# A nanobody on the helical face of a Bradyrhizobium oxidoreductase

The binder covers one side of a helix, the loop after it and part of a neighboring strand, a surface where small and hydrophobic residues lie among glutamates. It belongs to an SDR family NAD(P)-dependent oxidoreductase from Bradyrhizobium, possibly a single domain of it. All structures and changes in binding here are computed, and none was checked by measurement.

Target: MNDRFKDKVIIVTGAGNGIGAAAARRFHGEGAIVVLNGRREFKLAEVGAELGTDRCMIRSGDVSIAEDVESLVANVVQRFGRIDILVN

Starting nanobody: EVQLVESGGGLVQAGESLRLSCAASGSISSAALVGWYRQPPGKQREGVAAIFADGSKFYAESVKGRFAISKANAKNTVYLQMNSLRPEDTAVYYCKVFKPGKKYWGQGTQVTVSS

Co-folded model of the target and the binder:
């Protein structure tokens, strides 16, 4: 009912640490599809597991590297068809 | 309530392989994450490998290319194939199952790799 971000696709960078993880949790709890991005793949998997099984994608990478950003964007668009918000 | 029992640990020589198994007393098909962690002597527990709910697999950098995680939902069992073992892989290995609202840990199995 109060799904403020229902069906929005949100990429959260630095999602494997405290602030990023908290942001991801908030958006996901408000209905978003959340893409967890960061350099530490296993930490991202742990955050994703805490959120639950649906509306969550894990994509490791370094956003300071152009190739990683291009891959991130391409894969998110391929899976979900859109990107609505990017959170740094 | 899910209970986890690890098996397959032991003493091996560097370069050899081991396969760990984790038998769950209940269904793991609904788990958000199933995985393996390890605690080396005198060090903190660290993540080794995991399977996320969508089937995606994740590995620690130190084990990529050498270890492979899998699961058999029909058998409620998680596996860790460990190849090209090194002395630094010596640790107690723990299985973890993460369900919404609950985390389950096994009791651990010792893996010792001699040089």
């Amino acid at each position: 009912m109060n799904d403020r971000f229902k069906d929005k696709v949100i990429i959260v960078t630095g999602a494997g640490n405290g602030i990023g993880a908290a942001a991801a949790r908030r958006f996901h709890g408000e209905g978003a599809i959340v893409v967890l991005n960061g350099r530490r793949e296993f930490k991202l998997a742990e955050v994703g597991a805490e959120l639950g099984t649906d509306r969550c994608m894990i994509r490791s990478g370094d956003v300071s590297i152009a190739e990683d950003v291009e891959s991130l964007v391409a894969n998110v668009v391929q899976r979900f068809g859109r990107i609505d918000i990017l959170v740094n | 309530e899910v209970q986890l029992v690890e098996s397959g640990g032991g003493l091996v020589q560097a370069g050899e392989s081991l396969r760990l198994s984790c038998a769950a007393s209940g269904s793991i098909s609904s788990a958000a994450l199933v995985g393996w962690y390890r605690q080396p002597p005198g060090k903190q527990r660290e993540g080794v490998a995991a399977i996320f709910a969508d089937g995606s697999k994740f590995y620690a950098e130190s084990v990529k290319g050498r270890f492979a995680i899998s699961k058999a939902n029909a058998k409620n069992t998680v596996y860790l194939q460990m190849n090209s073992l090194r002395p630094e892989d010596t640790a107690v290995y723990y299985c973890k199952v993460f369900k919404p609202g609950k985390k389950y840990w096994g009791q651990g199995t010792q893996v010792t790799v001699s040089s």

Numbering runs sequentially along each chain, without an antibody scheme. Swaps are always in the binder. Each variant is made from and compared with the parent, the best design up to that point.

## The three loops along the helix

What do L33M in CDR1 and A53L in CDR2 do? Predicted affinity is about unchanged. M33 lies against target A45 and A49 as leucine did, and L53 meets target T53 as alanine did. Binder F52 adds target A45, but the longer side chains themselves find no new partners. The starting design remains the parent.

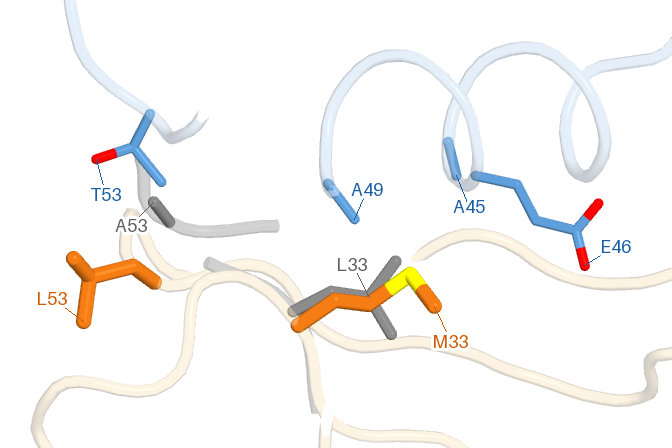
L33M and A53L near target A45, E46, A49 and T53, with old side chains gray, new ones orange and target residues blue. Dashes in these pictures mark polar contacts in a single prediction; some don't hold up in repeat predictions, and the text doesn't count them.

How does F58V in CDR2 fare with F98Y in CDR3? The variant is predicted to bind more weakly. In the parent, F58 spans target E41, A45 and I58, while F98 covers target A49 and E50. The variant cannot be placed reliably, but valine may be too short to replace the ring.

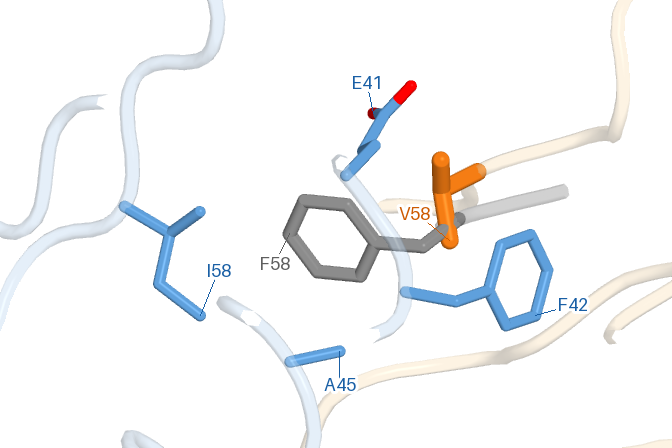
F58V beside target E41, F42, A45 and I58.

What about L33D with K103D in CDR3? The pair is computed to be unfavorable, and its position on the target is uncertain. L33 covered target A45 and A49, whereas K103 had no lasting partner. Aspartate is plausibly a poor match for those methyl groups, and both swaps add negative charge toward an acidic helix.

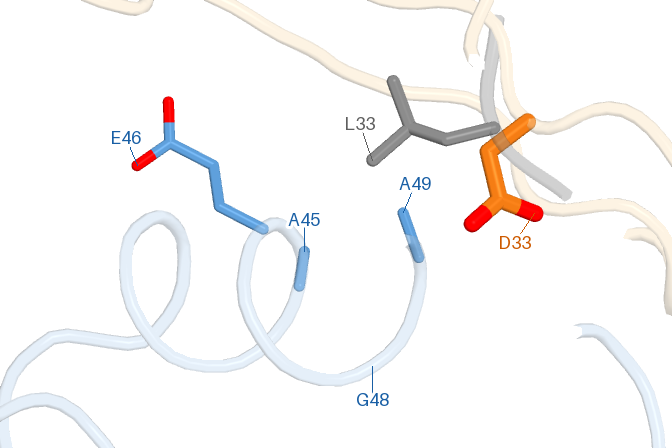
L33D near target A45, E46, G48 and A49, with the variant laid onto the parent's pose.

## The CDR2 face

What follows from A50M and F58Y, both in CDR2? Predicted affinity rises, and this variant becomes the parent. A50 touched only target F42, while flexible M50 also reaches A45, E46 and A49. Y58 keeps the old ring's partners and adds a hydroxyl. Binder F52 gains target A45, as binder L33 and A53 lose target A45 and T53 respectively. Either swap could account for the gain.

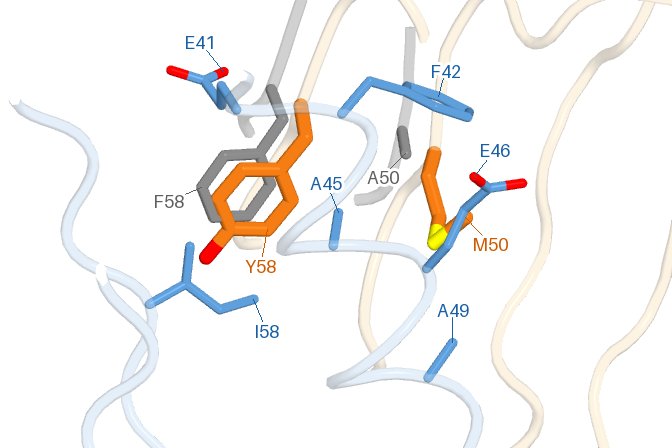
F58Y and A50M among target E41, F42, A45, E46, A49 and I58.

Now, what of Y58F with neighboring Y59R? By the model, this variant is less likely to bind. Y58 lay across target E41, A45 and I58, and the backbone of Y59 formed a hydrogen bond to E41. With no dependable structure, the lost hydroxyl and the new arginine both remain suspects.

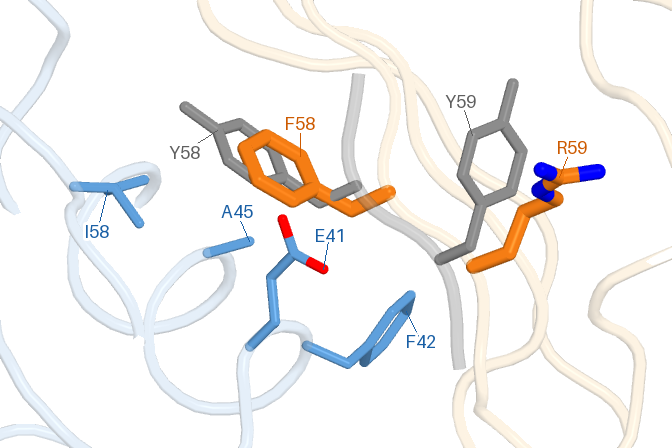
Y58F and Y59R near target E41, F42, A45 and I58.

And Y58P with Y59S? Predicted affinity falls sharply, and the binding arrangement is unresolved. Both aromatic rings are gone. Proline also restricts the backbone, which could disturb the adjacent hydrogen bond from binder position 59 to target E41.

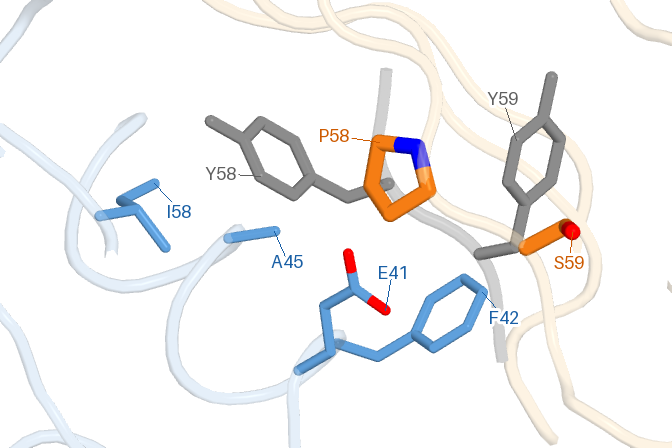
Y58P and Y59S near target E41, F42, A45 and I58.

What happens with F52L in CDR2 and F98Y? The variant is predicted to bind more tightly and takes over as parent. F52 touched target A45, G48, A49 and I58, but the smaller L52 keeps only A49. Y98 just grazes target A49 and E50, where F98 rested on A49. Although binder D54 gains target T53, these thinner contacts do not explain the improvement.

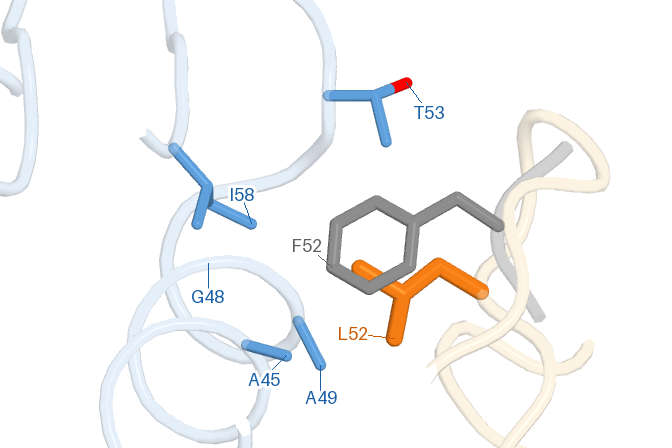
F52L near target A45, G48, A49, T53 and I58.

How do Y58W and Y59F compare? They are computed to be strongly unfavorable, with no trustworthy placement. Y59 only skimmed target F42, whereas Y58 sat against target E41, A45 and I58. Tryptophan's double ring may not fit that space, though Y59F could contribute.

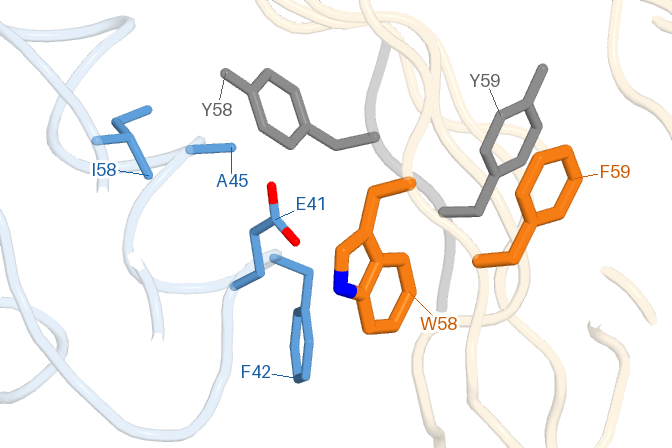
Y58W and Y59F near target E41, F42, A45 and I58.

What is the effect of M50W with Y59W? The variant is far less likely to bind, by the model, and no clear complex emerges. M50 fitted against target F42, A45 and E46, and Y59 brushed F42. Rigid, bulky rings may crowd a face that accommodated flexible methionine.

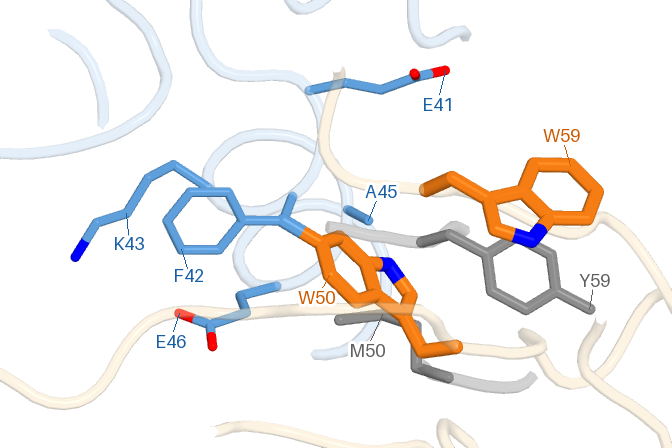
M50W and Y59W near target E41, F42, K43, A45 and E46.

## The middle of the helix and its flanks

Where do L33I and Y98R lead? Predicted affinity falls. I33 retains leucine's contact with target A49. R98 gives up tyrosine's light touch on target A49 and E50 and forms no persistent salt bridge in return. That loss is the likelier cause, although isoleucine's branching might matter too.

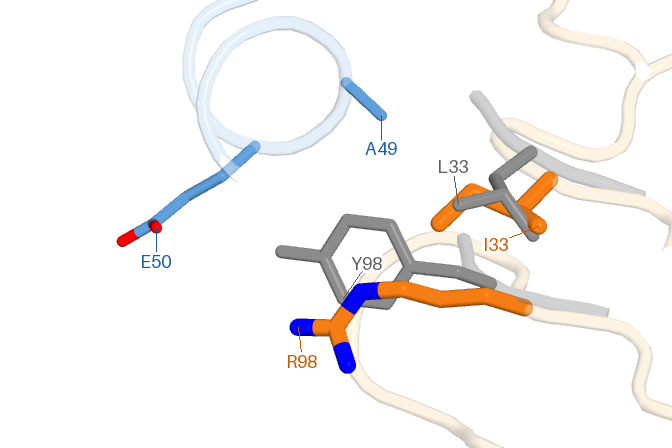
L33I and Y98R near target A49 and E50.

What does Y58K do alongside Y98F? The variant is predicted to bind much more weakly. K58 forms a salt bridge with target E41 but abandons A45 and I58, while F98 settles on target A49. Binder M50, L52 and D54 lose target E46, A49 and T53 respectively. The charge pair apparently cannot repay the lost packing.

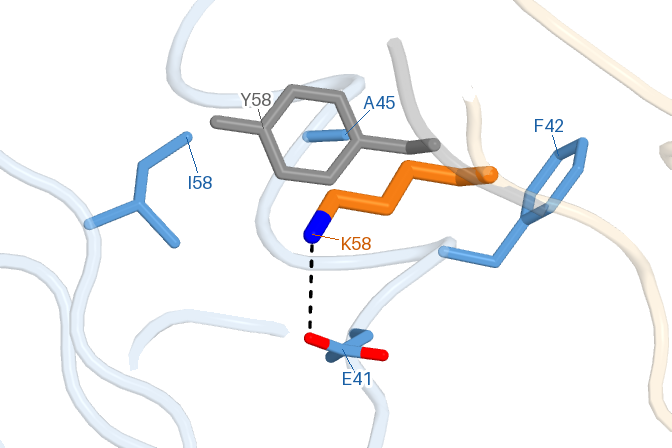
Y58K beside target E41, F42, A45 and I58.

How about D54K in CDR2 with Y58F? This combination is computed to be unfavorable. K54 meets target T53 just as aspartate did, while F58 holds target E41 and A45 but loses I58. Binder Y98 gains target E50, and L52 loses target A49. Both variants that remove only the hydroxyl at 58 do worse, suggesting that it helps, but each carries a second swap.

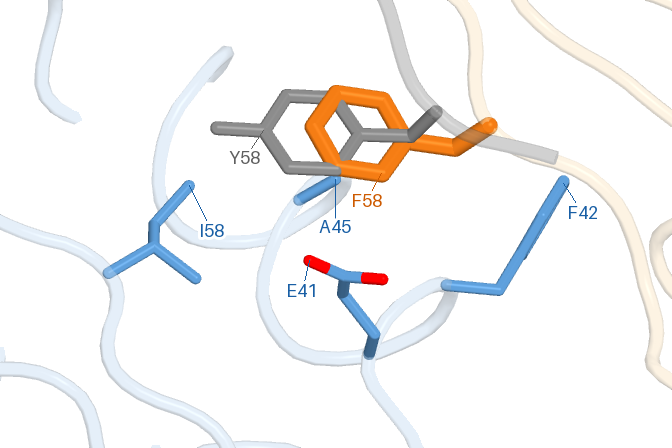
Y58F beside target E41, F42, A45 and I58.

What comes of M50F with Y58V? Predicted affinity drops steeply, and the model cannot settle on a placement. A stiff ring replaces the methionine against target F42, A45 and E46, and a short branch replaces the tyrosine reaching target I58. Crowding at one site and a gap at the other are both plausible.

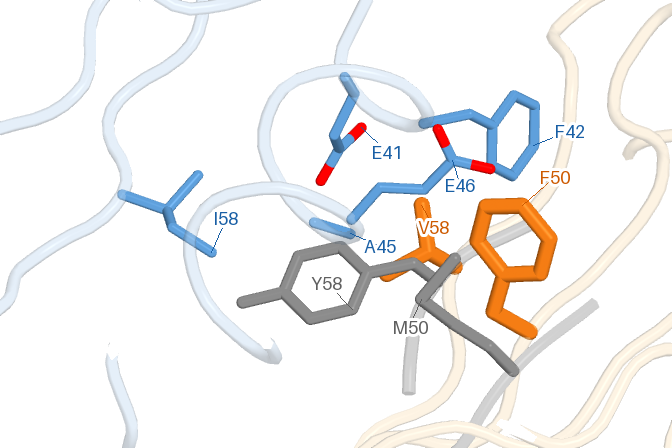
M50F and Y58V near target E41, F42, A45, E46 and I58.

What results from A32Q in CDR1 with M50A? The variant is predicted to bind far more tightly and is the new parent. Q32 rests against target A49, which alanine scarcely reached, while A50 keeps only target F42. Binder L52 gains target A45, Y98 closes on target A49, and the Y59 backbone again bonds to target E41. Less bulk at 50 may let these neighbors settle, though glutamine could equally drive the gain. Methionine was evidently not essential.

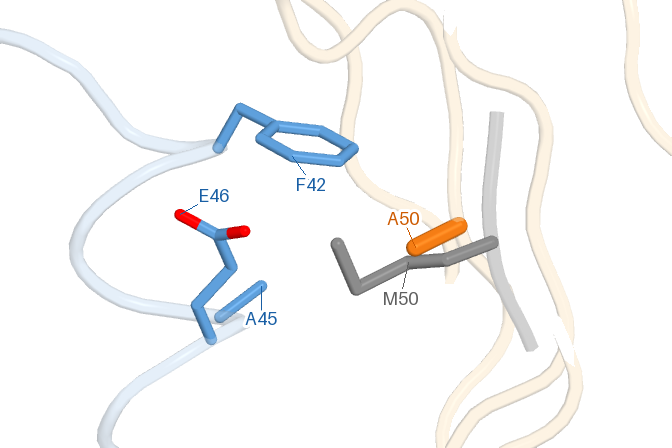
M50A near target F42, A45 and E46.

## The outer loops and the E41 end

What do G55D in CDR2 and G101K in CDR3 change? Predicted affinity stays about level, so the parent is kept. Neither position holds a contact with the target before or after, and the new charges probably face solvent.

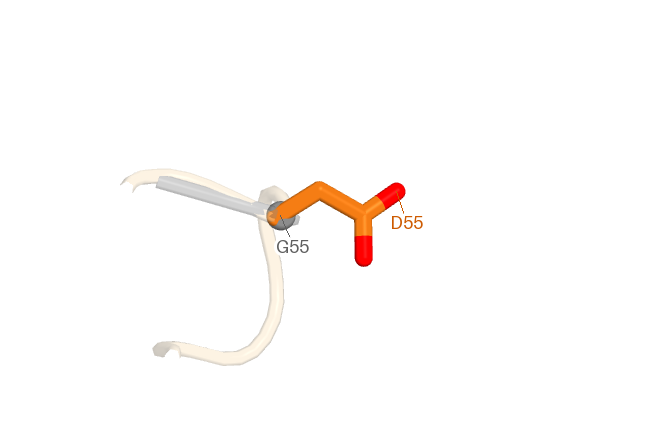
G55D, with no target residue close enough to be drawn.

And G55D with P100G in CDR3? This pair is computed to be roughly neutral. Neither site engages the target in either form, and trading rigid proline for flexible glycine has no evident cost.

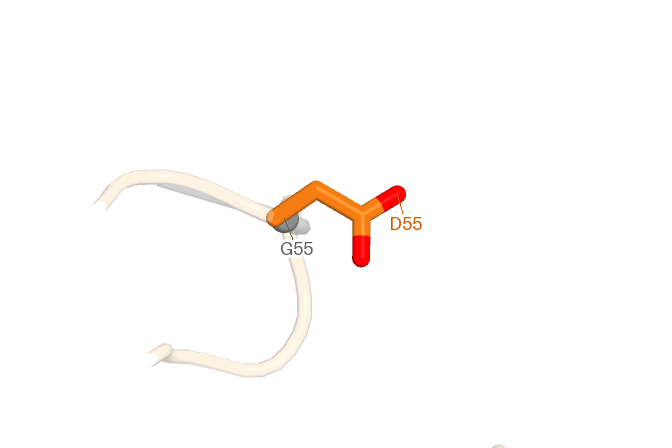
G55D, again with no target residue near enough to draw.

How does Y58R fare with Y98H? The variant is much less likely to bind, by the model. H98 preserves tyrosine's contacts with target A49 and E50. R58, like lysine earlier, pairs with target E41 while losing A45 and I58, and the Y59 backbone bond disappears. Binder L33 gains target A45 and binder K96 forms a salt bridge to target E46, yet these seem not to make up for the missing ring at 58.

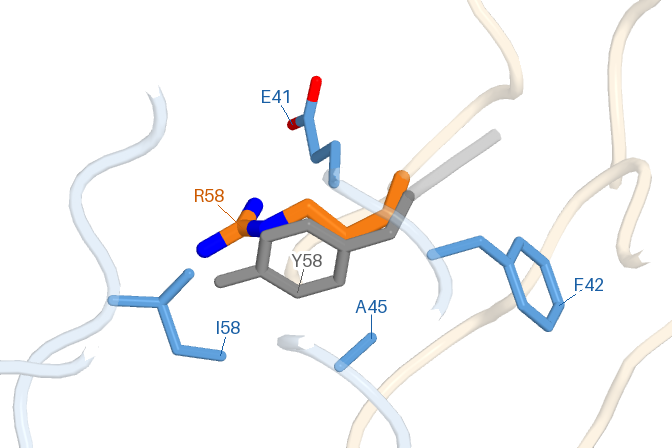
Y58R beside target E41, F42, A45 and I58.

What if P100G and G101K come together? The variant is predicted to bind about as tightly as the parent. Both positions remain without stable partners, so the lysine makes no apparent use of nearby target E50.

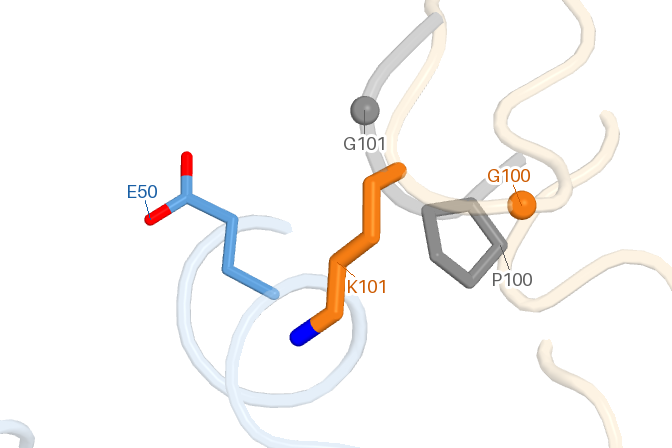
G101K and P100G near target E50.

What about D54E with Y58K? Predicted affinity falls a long way, and the complex is too uncertain to read. D54 touched target T53, and Y58 covered target E41, A45 and I58. Losing the ring fits the earlier results with lysine and arginine, although the longer acid at 54 may share responsibility.

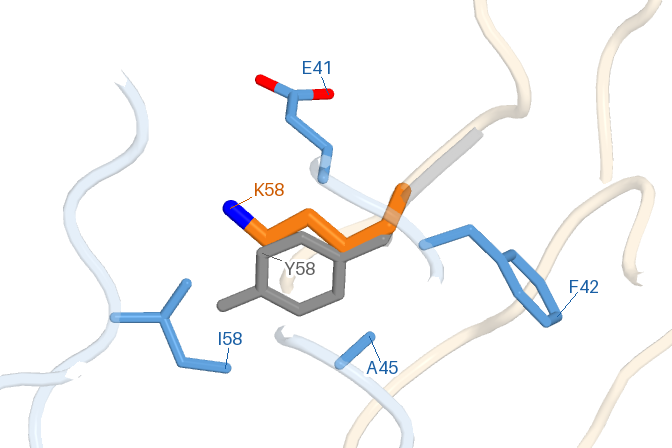
Y58K beside target E41, F42, A45 and I58.

## The whole interface

The best design carries A32Q, F52L, F58Y and F98Y, with position 50 back at alanine. It is predicted to bind far more tightly than the start, and its interface is modelled with confidence.

Final nanobody: EVQLVESGGGLVQAGESLRLSCAASGSISSAQLVGWYRQPPGKQREGVAAILADGSKYYAESVKGRFAISKANAKNTVYLQMNSLRPEDTAVYYCKVYKPGKKYWGQGTQVTVSS

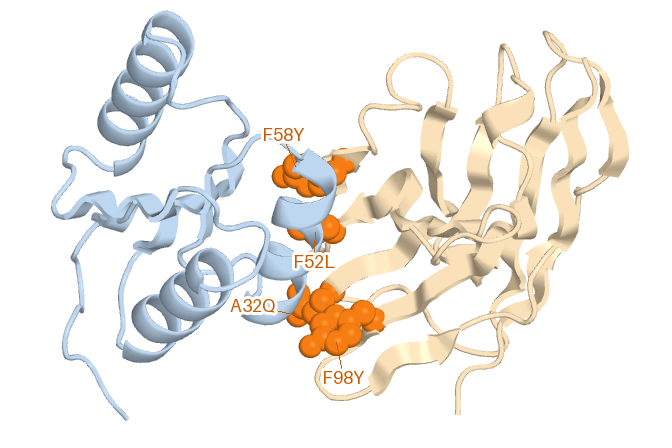
The final complex, with the target pale blue, the binder pale orange and side chains that differ from the start as orange spheres.

The predictions favor close packing along the target helix, though paired swaps leave individual contributions uncertain. Binder position 58 suits a single aromatic ring, preferably tyrosine, across target E41, A45 and I58. Target F42 is met by binder Y37 and a small residue at 50, and target A45 by leucine at 52. Around target A49, the favored set is glutamine at 32, leucine at 33 and tyrosine at 98, with binder D54 farther along at target T53.

Polar contacts are present from the start or preserved along the way: binder Y37 forms a hydrogen bond to target E46, while the Y59 backbone and K64 engage target E41, despite the like charge of binder E61 nearby. Positions 55, 100 and 101 tolerate the swaps tried without predicted benefit.

The predictions argue against large rings at 50, aspartate at 33, arginine at 98, and valine, proline, tryptophan or a positive charge at 58. On this acidic surface, they favor keeping a well-seated ring over trading it for a salt bridge.